The starting design was a nanobody of 122 residues, modelled against the strands of UPF0145 protein HNQ94_002528. The target sequence used here may be one domain of that protein.

Target: MIISTGEHVPGYEIKEVKGPAVGLTVRARGLGKDITASIKGLMGGEIKQYAEMLEEARKEAMDRMTANAQQMGADAIIAFRFDSGNISSNMSEIVAYGTAVTLEKKQ

Starting nanobody: QVQLQESGGGLVQAGGSLRLSCAASGNLSGVLWIGWYRQAPGKEREFVASIVGRDFIIYADSVKGRFTISRDNAKNTVYLQMNSLKPEDTAVYYCAVLIADPSRGGEQVEYWGQGTQVTVSS

The two are predicted to dock like this:
Amino acid sequence: MIISTGEHVPGYEIKEVKGPAVGLTVRARGLGKDITASIKGLMGGEIKQYAEMLEEARKEAMDRMTANAQQMGADAIIAFRFDSGNISSNMSEIVAYGTAVTLEKKQ
Amino acid sequence: QVQLQESGGGLVQAGGSLRLSCAASGNLSGVLWIGWYRQAPGKEREFVASIVGRDFIIYADSVKGRFTISRDNAKNTVYLQMNSLKPEDTAVYYCAVLIADPSRGGEQVEYWGQGTQVTVSS
């Protein structure tokens, strides 16, 4: 699966737009808001553990988005973005999303 | 649980316009995208248009410039304005939504309407 932050894939033309590809990882609410308060009380090792957890969450969201696009028969995801949002009052989310497309080579 | 009800389909002459509506009800927290797909007889279902998150809009190339997706959050309704209609636009149009369910770890669930027939005569 090719992933691009732009609207084009170099060397390819878009054959068909399949729809939105989306992958989500859920975190307890306050992950973004409480980081500053938590940092005041953390030791350096605790901060590194937290950063690693966030990196794993982003990778999981991307993997789910990729699986979603694969089920649609897509070759690529263009206009790829991460976003954060609210699913509920107590839970935040990391969302990976983009436009799932099929490709054909340029001549 | 989410329920989707499409309306606004019908018979129209080529070059004409229709506006489809999709009224959404139920628990709408966690909506990731809402949009439109269509299926012509003997063909696979194909993507038409969607709104992702708050304001990211995607169109299929075949409808770009002719169709406009929009929504009214106060009414929980999504619209598809279809202009310059062609016989090739003849299909059953389905409203669909993807929801992340926080009670199931963010499991993504698709909900579909029953569809509304659009017929474009030459």
């Amino acid at each position: 699966m090719i992933i691009s932050t732009g609207e084009h894939v170099p060397g390819y033309e878009i054959k068909e737009v399949k729809g939105p590809a989306v992958g989500l990882t859920v975190r307890a609410r306050g992950l973004g808001k409480d980081i500053t308060a938590s940092i005041k009380g953390l030791m350096g090792g605790e901060i590194k553990q937290y950063a690693e957890m966030l990196e794993e969450a982003r990778k999981e969201a991307m993997d789910r988005m990729t699986a979603n696009a694969q089920q649609m028969g897509a070759d690529a995801i263009i206009a790829f973005r991460f976003d954060s949002g609210n699913i509920s009052s107590n839970m935040s989310e990391i969302v990976a999303y983009g436009t799932a497309v099929t490709l054909e080579k340029k001549q | 649980q989410v329920q989707l009800q499409e309306s606004g389909g019908g018979l129209v002459q080529a070059g004409g316009s229709l506006r489809l509506s999709c009224a959404a009800s139920g628990n709408l927290s966690g909506v990731l995208w809402i949009g439109w797909y269509r299926q012509a007889p003997g063909k696979e279902r194909e993507f038409v248009a969607s709104i992702v998150g708050r304001d990211f809009i995607i169109y299929a190339d075949s409808v770009k410039g002719r169709f406009t997706i929009s929504r009214d959050n106060a009414k929980n309704t999504v619209y598809l304005q279809m202009n310059s209609l062609k016989p090739e636009d003849t299909a059953v149009y389905y409203c669909a939504v993807l929801i992340a369910d926080p009670s199931r770890g963010g499991e993504q669930v698709e909900y579909w309407g029953q569809g509304t027939q659009v017929t474009v005569s030459s």

Residues are numbered sequentially along each chain, not by an antibody scheme. Structures and changes in binding all came from a prediction model, and nothing was measured in the lab.

The nanobody gathered W33 from CDR1, F47 from the framework, and S50, V52 and I58 from CDR2 around the target's P20. F47 also covered target V17, K18 and G19, while V52 and F56 lay against target Y97, and I58 reached T99. Further along, the binder's L32 and L98 met V22, A100 met L24, and P102 met I87. Q108 in CDR3 hydrogen-bonded to the target backbone at V22 and L24, and framework E46 sat near a like charge, the target's E16. This design was the first running best, against which swaps were made and judged.

Trial 1 combined G30F in CDR1 with V52F in CDR2, and the model found the result far less likely to bind. G30 had only grazed the target's I87, whereas V52 had nestled against P20 and Y97. The variant had no reliable pose, so its contacts could not be read. A ring in place of the compact valine may have crowded the interface, but either swap could have been responsible.

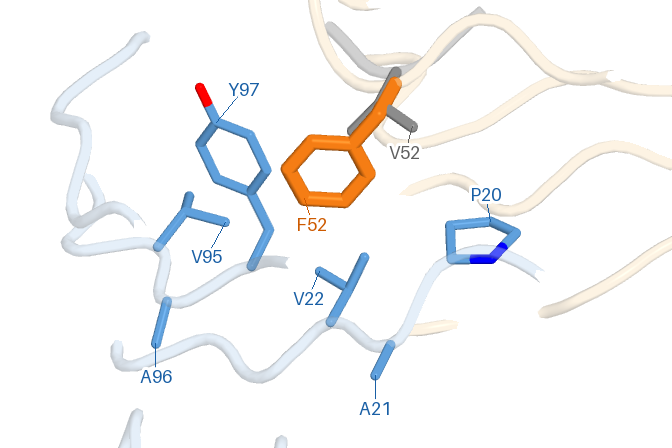
V52F laid onto the earlier pose near target P20, V22, V95 and Y97, with the old side chain gray, the new one orange and target residues blue. Here and below, any dashes link polar atoms that lie close in one sampled model; the discussion ignores those that don't recur across predictions.

Trial 2 paired S50Q with F56W, both in CDR2. Binding became much less likely, by the model. S50 had rested on the target's P20 and F56 on Y97, and with both enlarged the nanobody found no convincing placement. Lack of room is a plausible cause, though the pair did not show where.

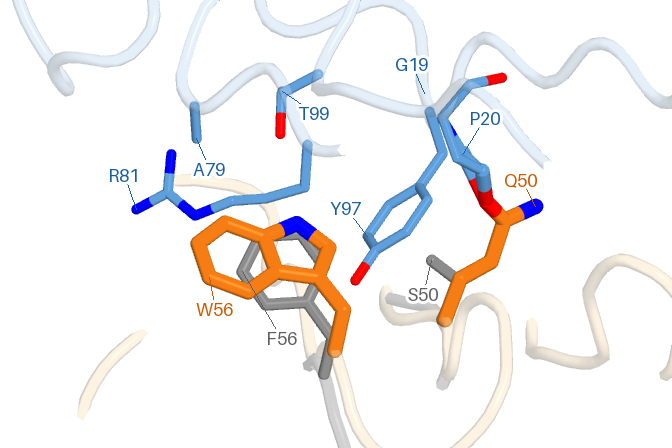
S50Q and F56W with target G19, P20, A79, R81, Y97 and T99.

Trial 3 tried L32Y in CDR1 with F56M, which also made predicted binding far less likely. L32 had touched the target's V22, and F56 had set its ring against Y97. One swap added a bulky, polar-tipped ring and the other traded a ring for a flexible chain. No dependable pose remained to tell their effects apart.

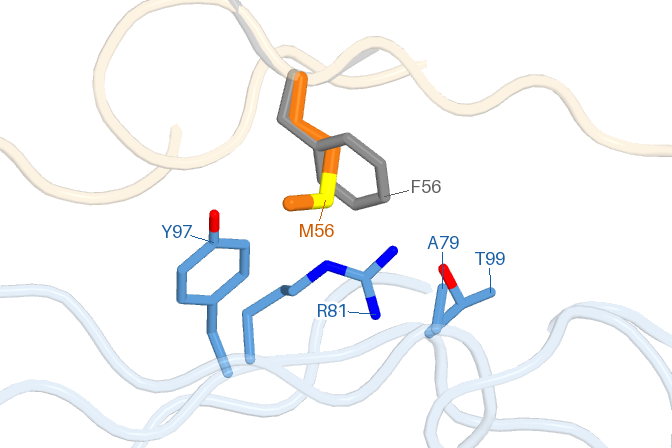
F56M laid onto the earlier pose beside target A79, R81, Y97 and T99.

Trial 4 made the single CDR2 swap Y59F, and the modelled chance of binding stayed about the same. Tyrosine and phenylalanine both merely brushed the target's V17, so the hydroxyl that distinguishes them seemed to matter little. The starting design remained the running best.

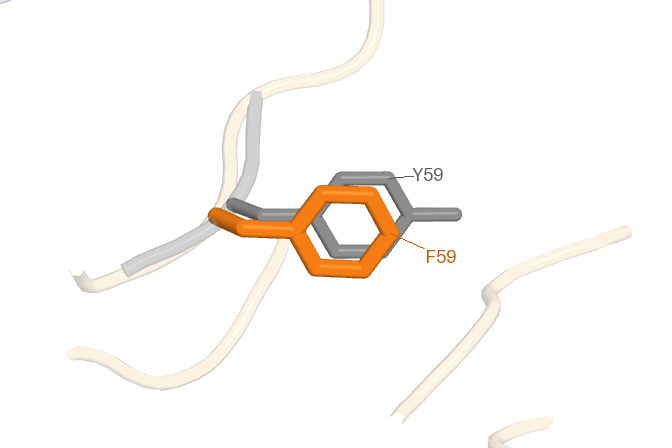
Y59F, with no target residue close enough to be drawn.

Trial 5 tested S50R alone. By the model, this nanobody was far less likely to bind. The small serine had fitted against the target's P20, and with arginine there the complex could not be placed with confidence. A long, charged side chain probably had neither space nor a partner in that spot, and lack of space would also fit the glutamine in trial 2.

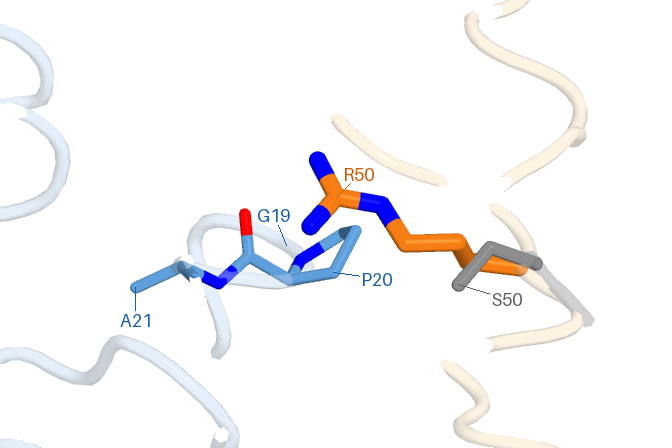
S50R laid onto the earlier pose next to target G19, P20 and A21.

Trial 6 brought together L32W and P102N in CDR3, and the predicted likelihood of binding fell sharply. L32 had lain on the target's V22 and P102 on I87, but the variant gave no trustworthy pose. Tryptophan may have been too large, or the loop may have missed the stiffness and nonpolar surface of proline.

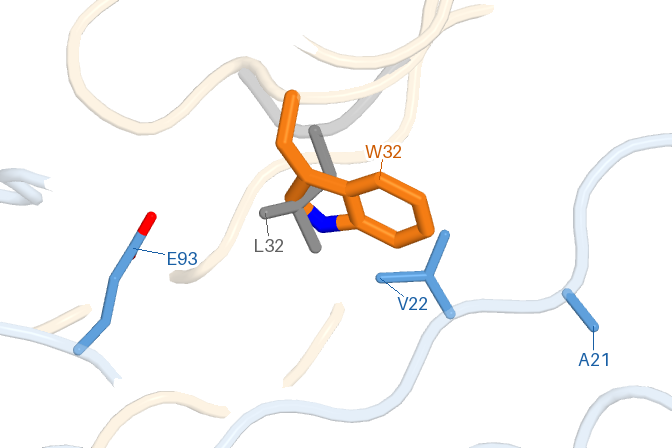
L32W laid onto the earlier pose near target A21, V22 and E93.

Trial 7 joined G30K to Y59F, giving a design that the model rated more likely to bind. Where glycine had hardly reached the target's I87, K30 lay against E93 and formed a salt bridge, a pairing of opposite charges, with it. F59 still only skimmed V17, and the binder's A100 lost contact with L24. Since Y59F alone had made little difference, the lysine was the likely source of the gain. Both swaps were carried into the new running best.

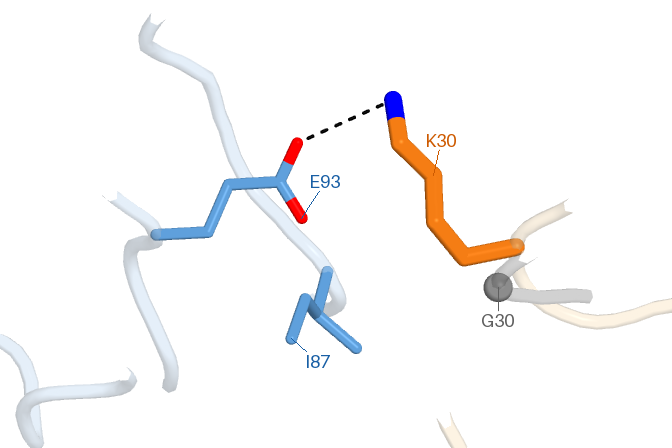
G30K with target I87 and E93.

Trial 8 made F56R on its own, and the model judged binding far less likely. The phenylalanine's contact with the target's Y97 gave way to a complex with no settled pose. In this setting, a flexible, charged side chain apparently could not stand in for the ring.

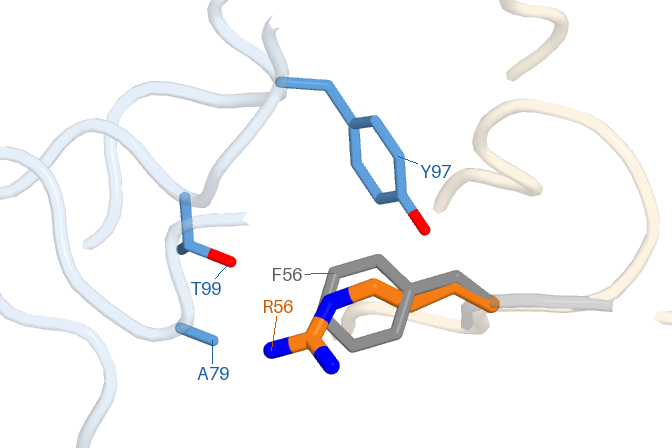
F56R laid onto the earlier pose beside target A79, Y97 and T99.

Trial 9 repeated F56R and added G53R, also in CDR2. This version was more likely to bind, by the model. G53 had made no lasting contact, but R53 formed salt bridges with the target's D83 and E93 and lay across V95 and Y97. R56 kept the contact with Y97 and hydrogen-bonded to the backbone of A79. Elsewhere on the binder, R54 gained a salt bridge to D83 and A100 returned to L24, while K30 stopped packing against E93 but kept its salt bridge.

The comparison with trial 8 pointed to G53R as the decisive swap. Arginine probably suited this spot because its long stem could cover nonpolar surface while its tip reached the acids. Whether R56 then improved on phenylalanine was not tested. Both swaps entered the running best.

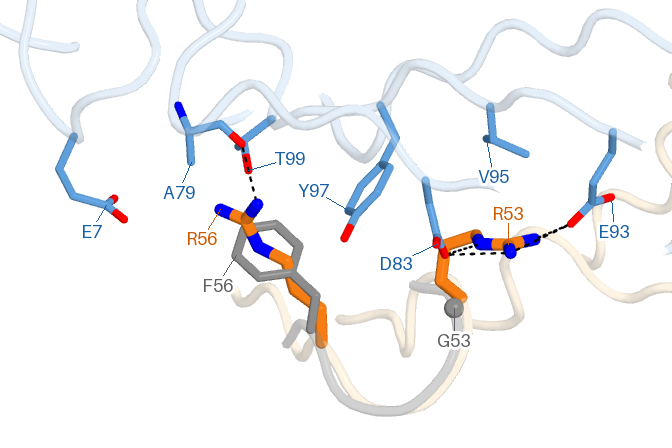
G53R and F56R among target A79, D83, E93, V95 and Y97.

Trial 10 changed CDR3 with A100V and Q108L, leaving the nanobody much less likely to bind in the prediction. A100 had touched the target's L24, and Q108 had hydrogen-bonded to the backbone of V22 and L24. No clear pose emerged. A leucine side chain cannot make hydrogen bonds, which offers one explanation, but the larger valine could also have interfered.

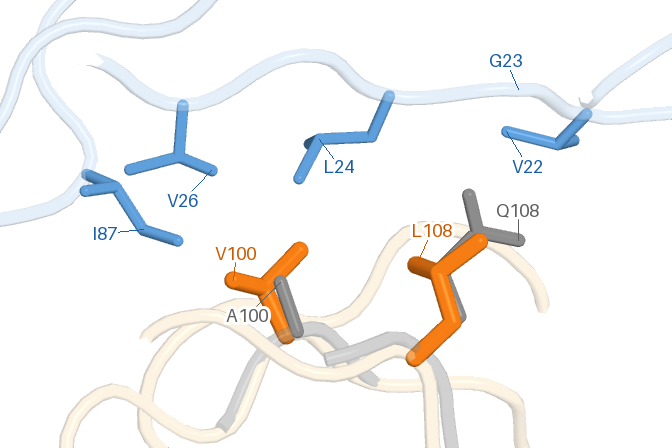
A100V and Q108L laid onto the earlier pose near target V22, G23, L24, V26 and I87.

Trial 11 combined R56W with G106R in CDR3, and the model saw about the same likelihood of binding. W56 rested on the target's A79 and R81, giving up the backbone hydrogen bond and the Y97 contact. G106 had scarcely met L24 and V26, whereas R106 lay on V26 and formed a salt bridge with target E60, though close to the like-charged R64. The binder's A100 left L24. Gains and losses may have cancelled, and neither swap was kept.

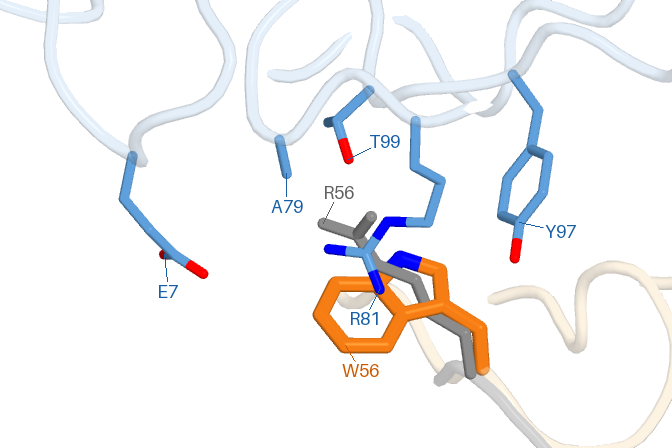
R56W with target A79, R81, Y97 and T99.

Trial 12 tested R53K, which left predicted binding essentially as likely as before. Lysine preserved the salt bridges to the target's D83 and E93 and packed against D83 and Y97, though no longer V95. The binder's R54 lost its bridge to D83, and A100 lost L24. A long, positive side chain therefore seemed to be the main requirement at position 53. The running best kept arginine.

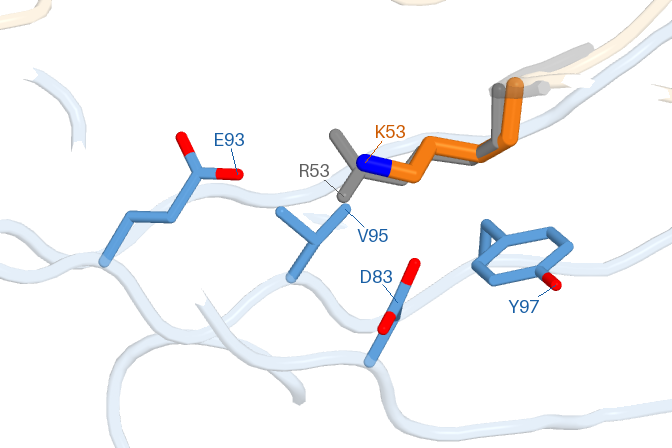
R53K with target D83, E93, V95 and Y97.

Trial 13 reversed a CDR2 charge with R54E. The model made this variant far less likely to bind. R54 had paired with the target's D83, and glutamate left no credible pose. That bridge had vanished at little cost in trial 12, so repulsion from the acidic patch is a better explanation than loss of the bridge alone.

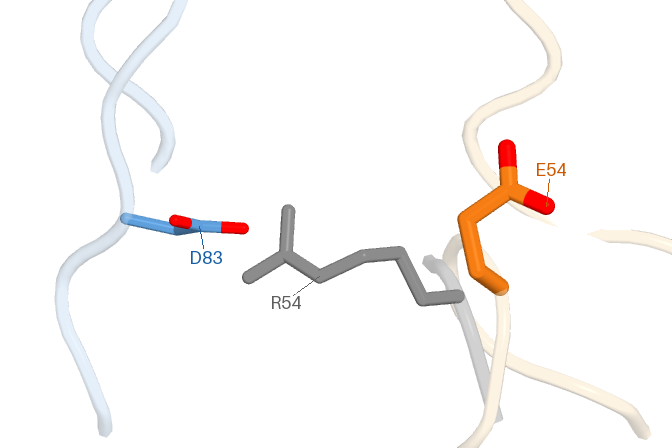
R54E laid onto the earlier pose near target D83.

Trial 14 introduced L98Y and G105M in CDR3, with no real change in the modelled likelihood of binding. L98 by now only grazed the target's V22, and tyrosine made fuller contact there. M105 reached M91, where glycine had just brushed V26. The contacts did not explain why this extra packing brought no gain, and the swaps were dropped.

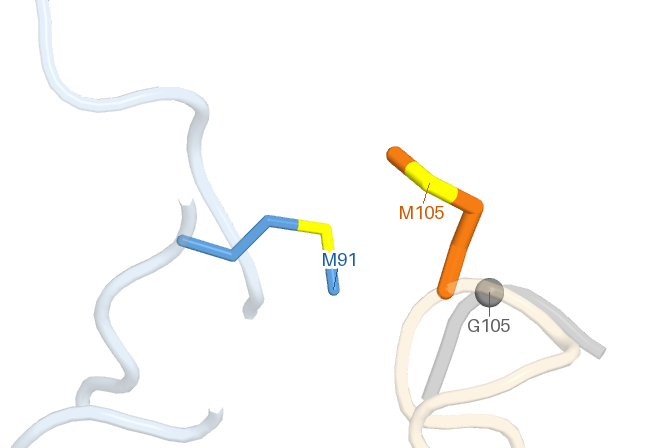
G105M beside target M91.

Trial 15 made the swap R53Y, and binding was far less likely, by the model. The salt bridges to the target's D83 and E93 disappeared, along with the packing on V95 and Y97. The pose shifted, and the tyrosine instead met the target's M53 and E56, hydrogen-bonding to the latter. Taken with the tolerated lysine, this suggested that the positive charge helped hold the nanobody in place.

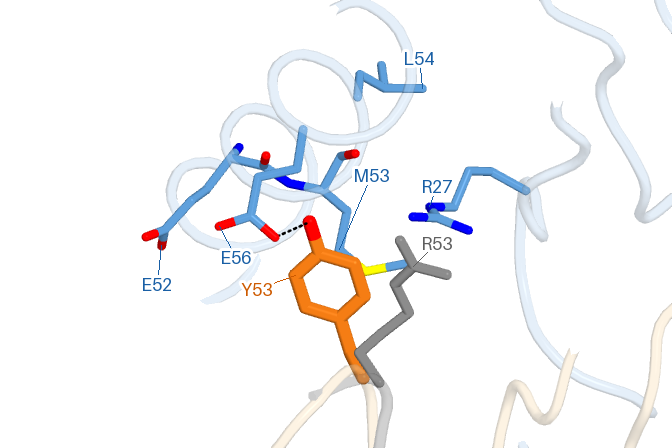
R53Y with the old binder laid onto the new pose, near target R27, E52, M53, L54 and E56.

Trial 16 paired L32F with G106N, producing a nanobody that the model considered less likely to bind. L32 had been touching the target's V22 and L24, while F32 touched V22 and V95. N106 lay against T25, V26 and R64, more contact than glycine had made. However, the binder lost the K30 bridge to E93, the R54 bridge to D83 and the packing of R53 on V95. The new ring may have displaced R53 from V95, although neither swap was tested alone.

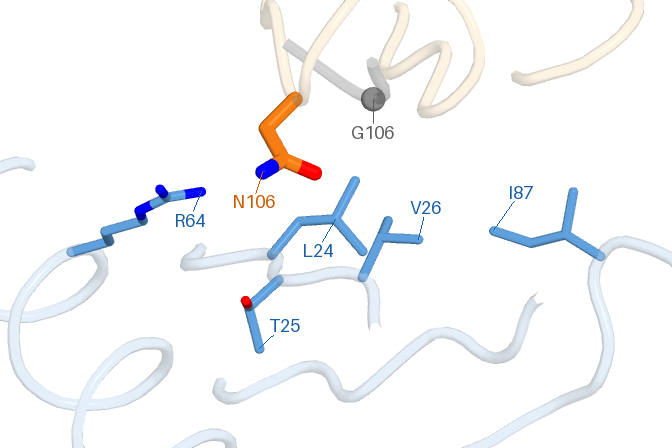
G106N with target L24, T25, V26, R64 and I87.

Trial 17 tried W33V in CDR1 with L98F, and the predicted chance of binding went down. V33 kept the tryptophan's contact with the target's P20 and added V22, while F98 lost even the leucine's light touch on V22. The binder's L32 gained V95, but K30 lost its bridge to E93 and Q108 its hydrogen bond to L24. The pair may have rearranged the loops enough to cost these polar contacts.

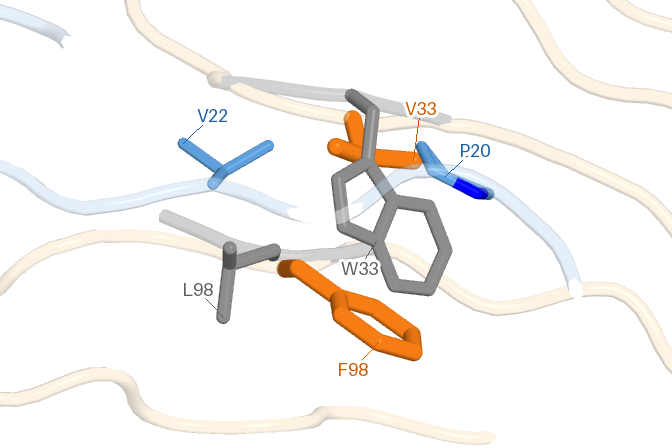
W33V and L98F with target P20 and V22.

Trial 18 combined F59W with Q108L. By the model, the outcome was a design much less likely to bind. F59 had been marginal to the target's V17, whereas Q108 had held the backbone of V22 and L24, and the variant lacked a reliable pose. Sharing Q108L with trial 10 strengthened the suspicion that those hydrogen bonds mattered, but this swap never appeared alone.

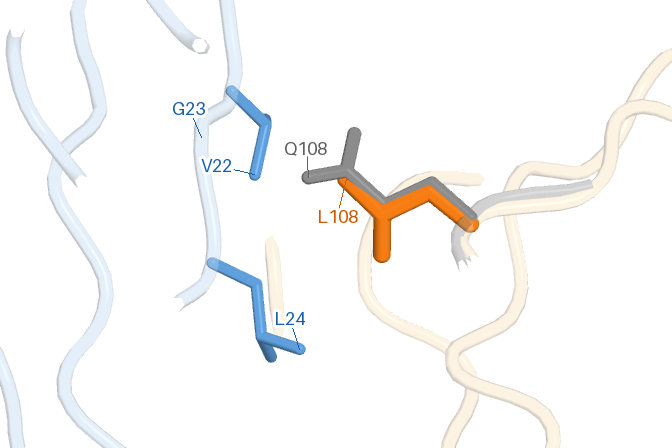
Q108L laid onto the earlier pose beside target V22, G23 and L24.

Trial 19 made the single swap G106F, and the model found the nanobody more likely to bind. Glycine had made only glancing contact with the target's L24 and V26. Phenylalanine settled against both and also reached I87 and M91, while the binder's A100 came off L24. The ring probably helped by covering a nonpolar patch that the polar arginine and asparagine, each tried with another swap, had not spanned. This became the running best.

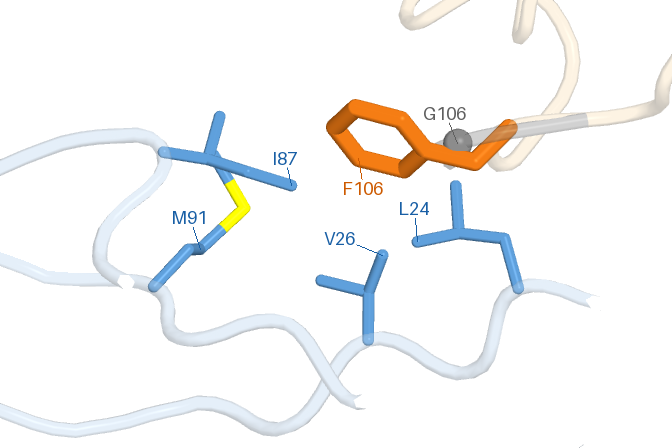
G106F among target L24, V26, I87 and M91.

That design was the best overall. It carried G30K, G53R, F56R, Y59F and G106F, had a confidently predicted interface, and was far more likely to bind than the start, by the model.

Final nanobody: QVQLQESGGGLVQAGGSLRLSCAASGNLSKVLWIGWYRQAPGKEREFVASIVRRDRIIFADSVKGRFTISRDNAKNTVYLQMNSLKPEDTAVYYCAVLIADPSRGFEQVEYWGQGTQVTVSS

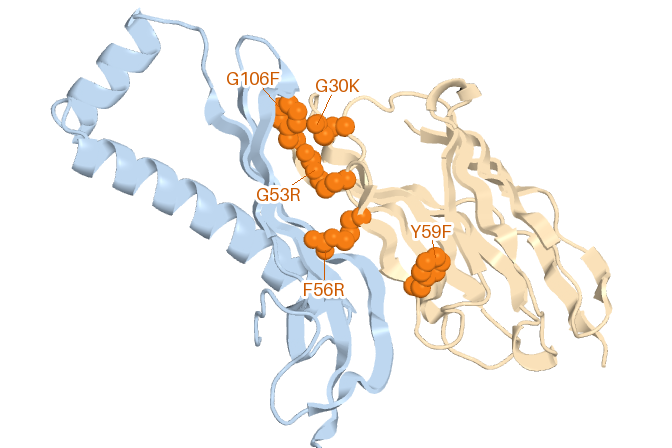
The whole final complex, with the target pale blue, the binder pale orange and the side chains that differ from the start as orange spheres.

Across these trials, the predictions favored a binder that kept a close fit around the target's P20 and V22, through L32, W33, F47, a small S50, V52 and I58. They favored long, positive side chains facing the target's D83 and E93, with lysine at binder position 30 and arginine or lysine at 53. They also favored phenylalanine at 106, over the nonpolar patch of target L24, V26, I87 and M91, and probably glutamine at 108 to hydrogen-bond with the target backbone. Position 56 depended on its neighbors, since arginine was accepted there only once R53 was present, and position 59 took tyrosine or phenylalanine alike.

The clearest things to avoid, by the model, were arginine at binder position 50, tyrosine at 53 and a negative charge at 54. Rings at 32 or 52, valine at 33 and leucine at 108 also appeared only in designs predicted to be less likely to bind, but always beside another swap, so those warnings were less certain.